# Antibody variants against ribosomal protein uL18

The target is large ribosomal subunit protein uL18 from Bifidobacterium longum.

Target sequence: MSVAILGKGKKVALKRRHARIRKRISGTPERPRLVVTRSNRHMVAQVVDDTKGITLVSASTLQADFAGFEGTKTEAAKKVGELIAEKAKAAGITAVVFDRGGNKYTGRVAAVADGAREGGLAL

Starting antibody Fv: VH: EVTLKESGPALVKPTQTLTLTCTFSGFSLTTTGTSVGWIRQPPGKALEWLANIMGSDGKSYNPSLKNRLTISKDTSKNQVVLTMTNMDPVDTATYYCARFKLDGFDVWGQGTMVTVSS VL: DIQMTQSPSSLSASVGDRVTITCLASEDIWSMLAWYQQKPGKAPKLLIYAASTLQSGVPSRFSGSGSGTDYTLTISSLQPEDFATYYCQQSFLSQLTFGGGTKVEIK

The two are predicted to dock like this:
Amino acid sequence: MSVAILGKGKKVALKRRHARIRKRISGTPERPRLVVTRSNRHMVAQVVDDTKGITLVSASTLQADFAGFEGTKTEAAKKVGELIAEKAKAAGITAVVFDRGGNKYTGRVAAVADGAREGGLAL
Amino acid sequence: EVTLKESGPALVKPTQTLTLTCTFSGFSLTTTGTSVGWIRQPPGKALEWLANIMGSDGKSYNPSLKNRLTISKDTSKNQVVLTMTNMDPVDTATYYCARFKLDGFDVWGQGTMVTVSS
Amino acid sequence: DIQMTQSPSSLSASVGDRVTITCLASEDIWSMLAWYQQKPGKAPKLLIYAASTLQSGVPSRFSGSGSGTDYTLTISSLQPEDFATYYCQQSFLSQLTFGGGTKVEIK
Repeated sequence: MSVAILGKGKKVALKRRHARIRKRISGTPERPRLVVTRSNRHMVAQVVDDTKGITLVSASTLQADFAGFEGTKTEAAKKVGELIAEKAKAAGITAVVFDRGGNKYTGRVAAVADGAREGGLAL
Repeated sequence: EVTLKESGPALVKPTQTLTLTCTFSGFSLTTTGTSVGWIRQPPGKALEWLANIMGSDGKSYNPSLKNRLTISKDTSKNQVVLTMTNMDPVDTATYYCARFKLDGFDVWGQGTMVTVSS
Repeated sequence: DIQMTQSPSSLSASVGDRVTITCLASEDIWSMLAWYQQKPGKAPKLLIYAASTLQSGVPSRFSGSGSGTDYTLTISSLQPEDFATYYCQQSFLSQLTFGGGTKVEIK
């Protein structure tokens, strides 16, 4: 269950930081945007082509690749990064622009980036 | 070239256990992000997912059937095996195995028809 | 688990028509959706994965779109060989689910 419940003020601040990052982060077909969304129960990574407004590939801690997984949440996040890199490479994508989704670049969010980098995706 | 082929009995009596073998070639279950799944289809009805197994030996099952299903693999033989206990006439279907990669079943076997009747 | 509702369950169309099939997920599946074509007596064939990515060898008249819970398969100009049943399938959860299917009949 969630240990961090966003109050009204915190939700607005997170939304504003995300909007500012979005303003400066723009994916292209050659270097699409890797977006991380964190919730209390799962982590989702998406590679998005902003020029078409579509998701190219996605990975999450809920998919079958995590069946029988016995690691920490941070280890699971790193595996999500490895999975998104594999999917991106299969789709012909070798480089992305990382978008931490308004979250700080620590913990699970950093682990996704680390896993993607170790999976061979240029960030 | 990637291929998969289902093998097993065409006729099973009620209450018996069905064992199906998927023999595949052209890929390895040791490949990251690749799994093999089983899907069935009763005559004239929709596809129903049964189970998947990964190279890591991670497994997932259809929750309505998981007490009856066991999936296993023998990577040295390029085989995946599904067992389904306590068969019933409603389980009469074509059973497919298929490779799951990049969030889709991209290569399918031809399927094997299993009839459950006295 | 996630329920996938396809509509319509069947449709009739003429060669050259634009055909649209919809798939509604009971919760957000983050574009982790595949579309399959199945002809009578044959195994299903993957058309689209990741909601909008066309599988190699699939004609460009097929396209997928959508996000969140609502997804669409479009055939821009129906051909005689497109007479088949179409299924969607979510892979967001490890417990995969197929939609109920849409049978496309040619008038």

All structures and binding effects described here are computed predictions, not measurements.

## The target's strands and neighboring helix

Q: Design 1 changes G to I at position H:33 and W to F at position L:30 (H: and L: mark the antibody's sequentially numbered heavy and light chains; target residues have no prefix). What happens?

A: The pair is expected to help. Glycine only grazes D65 and E86, whereas H:I33 has a side chain to rest against the helix at E86. L:F30 keeps tryptophan's contacts with T37 and V44, while a backbone hydrogen bond moves from S58 to Q46. Either replacement could be responsible. Both enter the template, the best design so far, on which the next is built and judged.

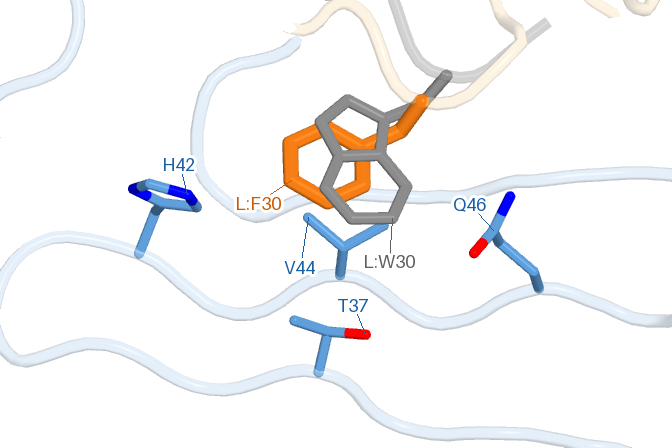
W to F at position L:30, with the old side chain gray, the new one orange, and target residues T37, H42, V44 and Q46 blue. In every panel, a dashed line is a polar contact in that particular model; the description keeps to bonds found in a majority of the models.

Q: How does design 2 fare with G to A at position H:58, K to F at position H:101 and F to M at position L:92?

A: It is expected to help, and becomes the template. Lysine has no stable partner, but H:F101 meets A90, a nonpolar match. L:M92 keeps V44 and S60 and trades L62 for H42, while H:A58 stays peripheral. Elsewhere, H:D103 gains a hydrogen bond to Q63. The credit cannot be divided here.

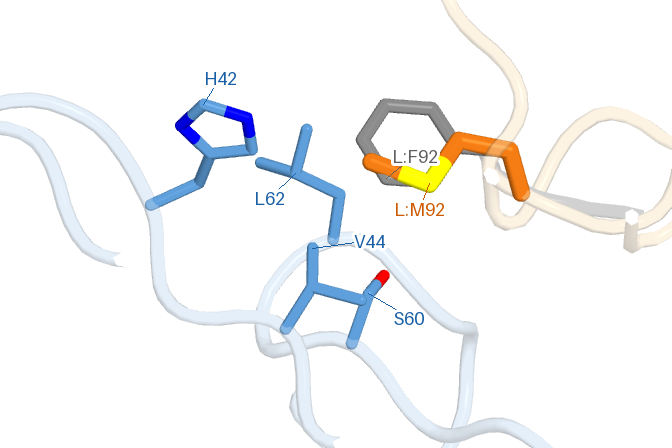
F to M at position L:92, beside target residues H42, V44, S60 and L62.

Q: Design 3 combines T to Y at position H:32, D to Q at position H:103 and M to I at position L:92. What is the effect?

A: These replacements are expected to hurt badly, so the template stays. Tyrosine loses threonine's hydrogen bond to E86. Neutral glutamine still touches K87 but gives up aspartate's salt bridge there and its bond to Q63. L:I92 leaves H42 and V44 for L62. The lost polar pairings are a plausible cause, though none is isolated.

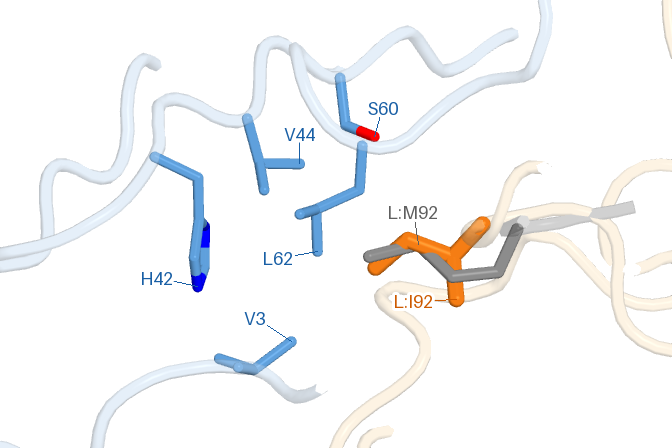
M to I at position L:92, with target residues V3, H42, V44, S60 and L62.

Q: What about design 4, with S to A at both positions L:52 and L:94?

A: Little change is expected, and neither is kept. Like the serines, L:A52 touches I54 and L:A94 bonds to the backbone of L62. That bond uses the antibody's main chain, which may explain why the hydroxyl seems dispensable.

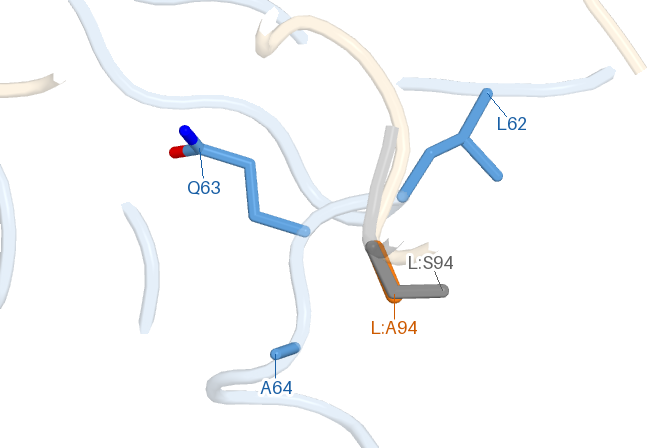
S to A at position L:94, alongside target residues L62, Q63 and A64.

## Around target E86 and the light-chain loops

Q: Design 5 makes T to P at position H:32 and T to I at position L:53. How does it compare?

A: It is expected to help slightly, and both replacements join the template. Proline exchanges a hydrogen bond to E86 for simple packing against it. At L:53, threonine only brushes T55, while isoleucine reaches L56. That hydrophobic pairing may contribute.

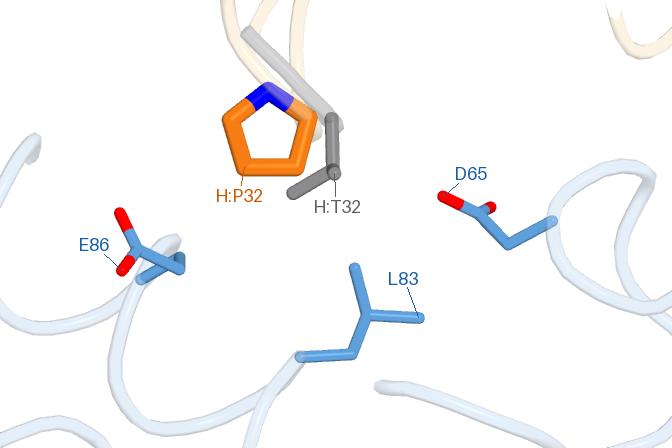
T to P at position H:32, near target residues D65, L83 and E86.

Q: What follows from P to S at position H:32 and F to K at position L:30 in design 6?

A: This combination is expected to hurt severely and is dropped. Serine bonds to E82 in place of proline's contact with E86. Lysine keeps a backbone bond to S58 but loses the ring's contacts with T37, V44 and Q46, and the antibody shifts on the target. A flexible, charged side chain may cover those strands poorly.

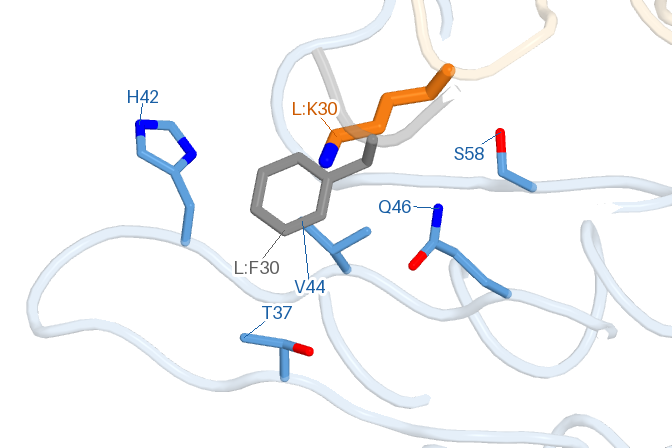
F to K at position L:30, with target residues T37, H42, V44, Q46 and S58.

Q: Design 7 makes P to S at position H:32 alone. What does that do?

A: It is expected to make little difference, so proline stays. Serine hydrogen-bonds to E86, which proline merely leans on, and either arrangement seems to serve. This points to the lysine as the main problem in design 6.

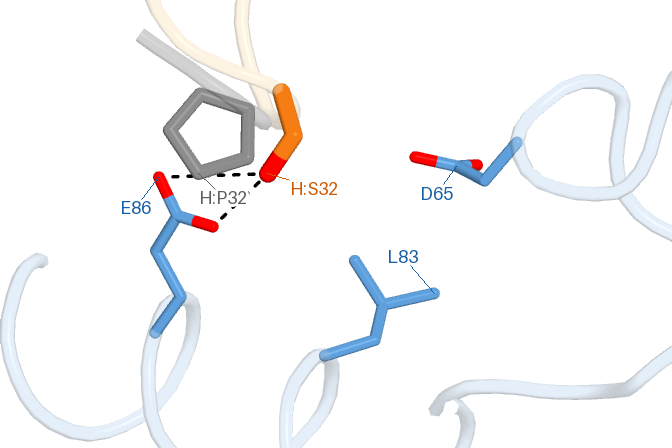
P to S at position H:32, near target residues D65, L83 and E86.

## The third light-chain loop

Q: Where do S to Q at position L:91 and M to H at position L:92 leave design 8?

A: Together they are expected to hurt greatly, and neither is kept. Glutamine loses serine's backbone hydrogen bond to Q63. Histidine bonds to S60 and touches L62 but lacks methionine's contact with V44. Elsewhere, H:D103 loses Q63, and L:F30 no longer lies against T37 and Q46. The new polar side chains may fit poorly enough to disturb their neighbors.

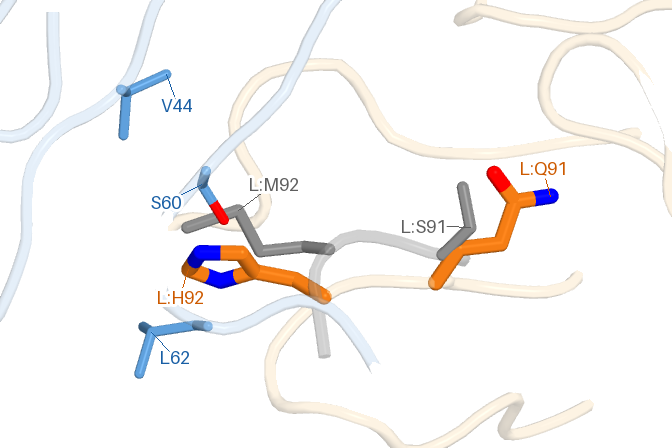
M to H at position L:92 and S to Q at position L:91, with target residues V44, S60 and L62.

Q: Design 9 changes only L to T at position L:93. What is the result?

A: Threonine is expected to help a little and enters the template. It touches L62 just as leucine does. Nearby, L:M92 gains H42 and L:M32 loses Q63. These contacts do not clearly explain the gain.

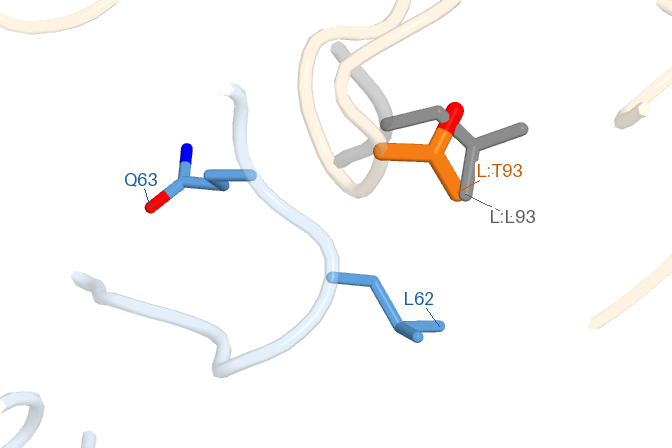
L to T at position L:93, beside target residues L62 and Q63.

## The surface around target V44 and Q46

Q: How does design 10 do with I to H at position H:33 and F to L at position L:30?

A: It is expected to hurt, leaving the template unchanged. Histidine bonds to D65 and touches L83 and E86, but loses isoleucine's contact with K87. Of the residues phenylalanine covers, leucine retains only V44, and the antibody sits differently. Hydrophobicity without a broad ring may be insufficient, although histidine could share the blame.

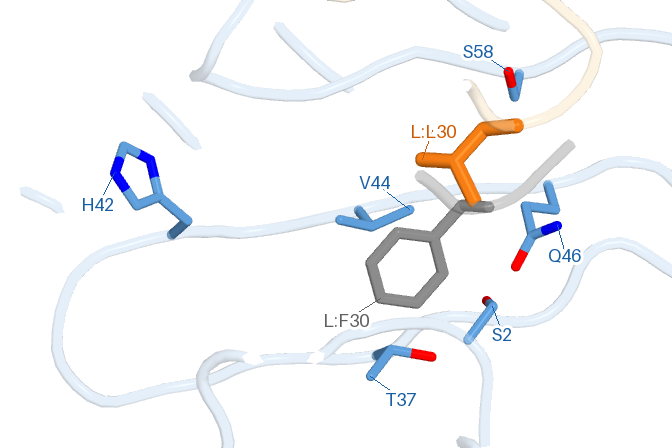
F to L at position L:30, with target residues including T37, H42, V44 and Q46.

Q: Design 11 returns M to F at position L:92. Does it matter?

A: The replacement is expected to be roughly neutral, and methionine stays. Phenylalanine preserves the contacts with H42, V44 and S60 and adds L62. Both large nonpolar residues seem suitable, which suggests that design 2 owes its gain more to the heavy chain.

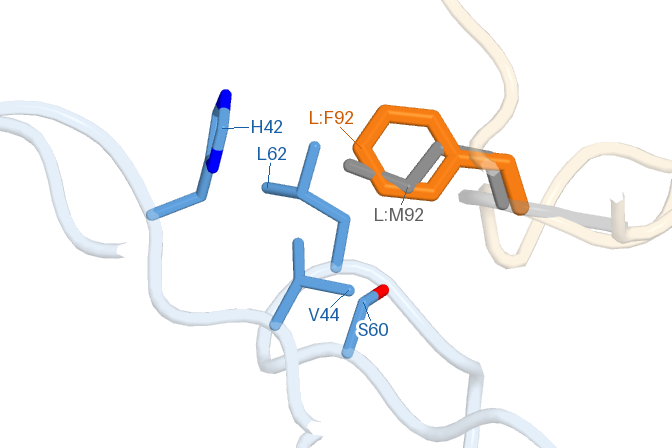
M to F at position L:92, beside target residues H42, V44, S60 and L62.

Q: What does S to E at position L:31 bring to design 12?

A: No real change is expected, so serine remains. Glutamate keeps the contact with T55 and adds hydrogen bonds to Q46 and T55, while L:F30 and L:M92 both lose H42. Those losses, or the cost of stripping water from a charge, may offset the new bonds.

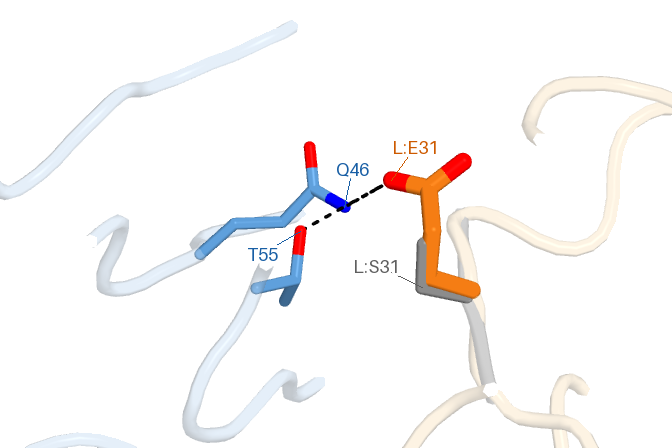
S to E at position L:31, with target residues Q46 and T55.

Q: Design 13 pairs P to S at position H:32 with F to M at position L:30. How does it fare?

A: The pair is expected to hurt and is set aside. Serine again bonds to E86. Methionine keeps V44 and a backbone bond to Q46, but loses T37, H42 and the bond to S58. Since serine alone changes little in design 7, the missing ring is the likelier cause.

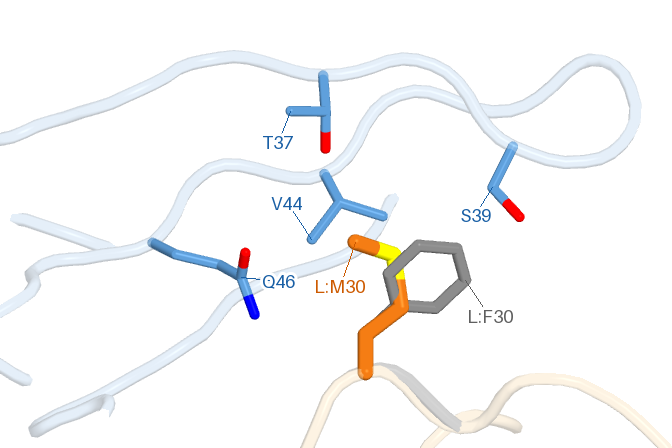
F to M at position L:30, with the old binder overlaid on the new pose, near target residues T37, S39, V44 and Q46.

## Helix contacts and strand contacts

Q: Design 14 carries P to N at position H:32, K to H at position H:59 and L to T at position H:102. What happens?

A: These replacements are expected to hurt, and none is kept. Asparagine hydrogen-bonds to proline's partner E86, and H:59 only skims A67 either way. Threonine largely gives up leucine's contacts with K87 and A90. Being shorter and more polar, it probably covers this part of the helix less well, though it is not tested alone.

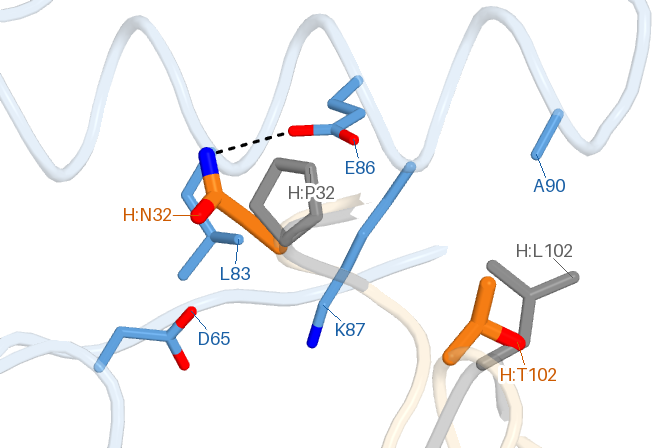
P to N at position H:32 and L to T at position H:102, with target residues D65, L83, E86, K87 and A90.

Q: What about design 15, with P to T at position H:32, F to Y at position L:30 and S to A at position L:94?

A: Predicted binding is about the same, and the template stands. Threonine bonds to E86, and alanine preserves the main-chain bond to L62. Tyrosine loses H42 but still covers T37, V44 and Q46, consistent with an aromatic ring being what matters.

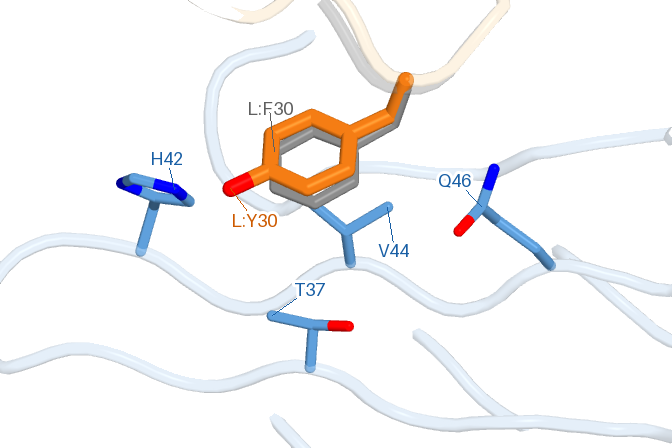
F to Y at position L:30, beside target residues T37, H42, V44 and Q46.

Q: Design 16 combines F to N at position L:30, S to G at position L:52 and S to A at position L:94. What is the effect?

A: The combination is expected to hurt and is not adopted. Small, polar asparagine keeps V44 and a backbone bond to Q46 but loses the ring's wider coverage. Glycine lets go of I54, while alanine retains the bond to L62. Because L:A94 is tolerated in designs 4 and 15, the other two replacements are the likelier causes.

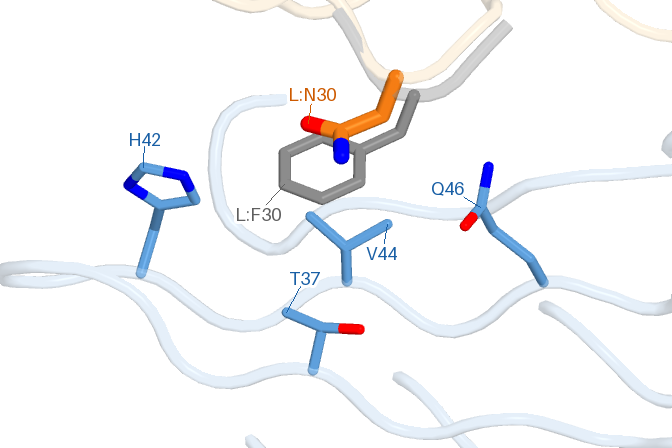
F to N at position L:30, beside target residues T37, H42, V44 and Q46.

## The whole interface

Design 9 is the best overall, and its accumulated replacements are expected to help greatly relative to the start. It carries H:P32, H:I33, H:A58, H:F101, L:F30, L:I53, L:M92 and L:T93.

Its sequence: VH: EVTLKESGPALVKPTQTLTLTCTFSGFSLTTPITSVGWIRQPPGKALEWLANIMGSDAKSYNPSLKNRLTISKDTSKNQVVLTMTNMDPVDTATYYCARFFLDGFDVWGQGTMVTVSS VL: DIQMTQSPSSLSASVGDRVTITCLASEDIFSMLAWYQQKPGKAPKLLIYAASILQSGVPSRFSGSGSGTDYTLTISSLQPEDFATYYCQQSMTSQLTFGGGTKVEIK

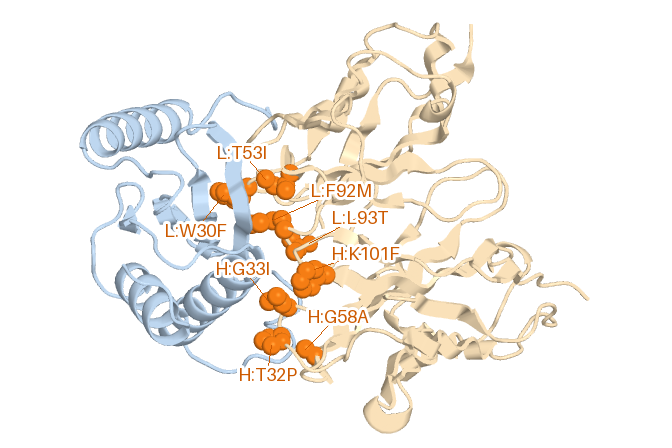
The final complex, with the target pale blue, the binder pale orange, and side chains that differ from the start as orange spheres.

On the target's strands, the predictions favor an aromatic ring at L:30, phenylalanine or tyrosine, spread over T37, V44 and Q46. Beside it, L:92 suits methionine or phenylalanine against H42, V44 and S60. Small residues at L:91 and L:94 support backbone bonds to Q63 and L62, and threonine has a slight edge over leucine at L:93.

On the helix, they favor the nonpolar H:I33, H:F101 and H:L102 along E86, K87 and A90, with the negative charge of H:D103 paired to K87. H:32 is more permissive, accepting proline, serine or threonine.

The replacements to avoid, mostly judged in combination, are those that remove the ring at L:30, put isoleucine or histidine at L:92 or glutamine at L:91, shorten H:L102, or neutralize H:D103. In these models, an extra hydrogen bond offers little when it comes at the expense of close nonpolar contact.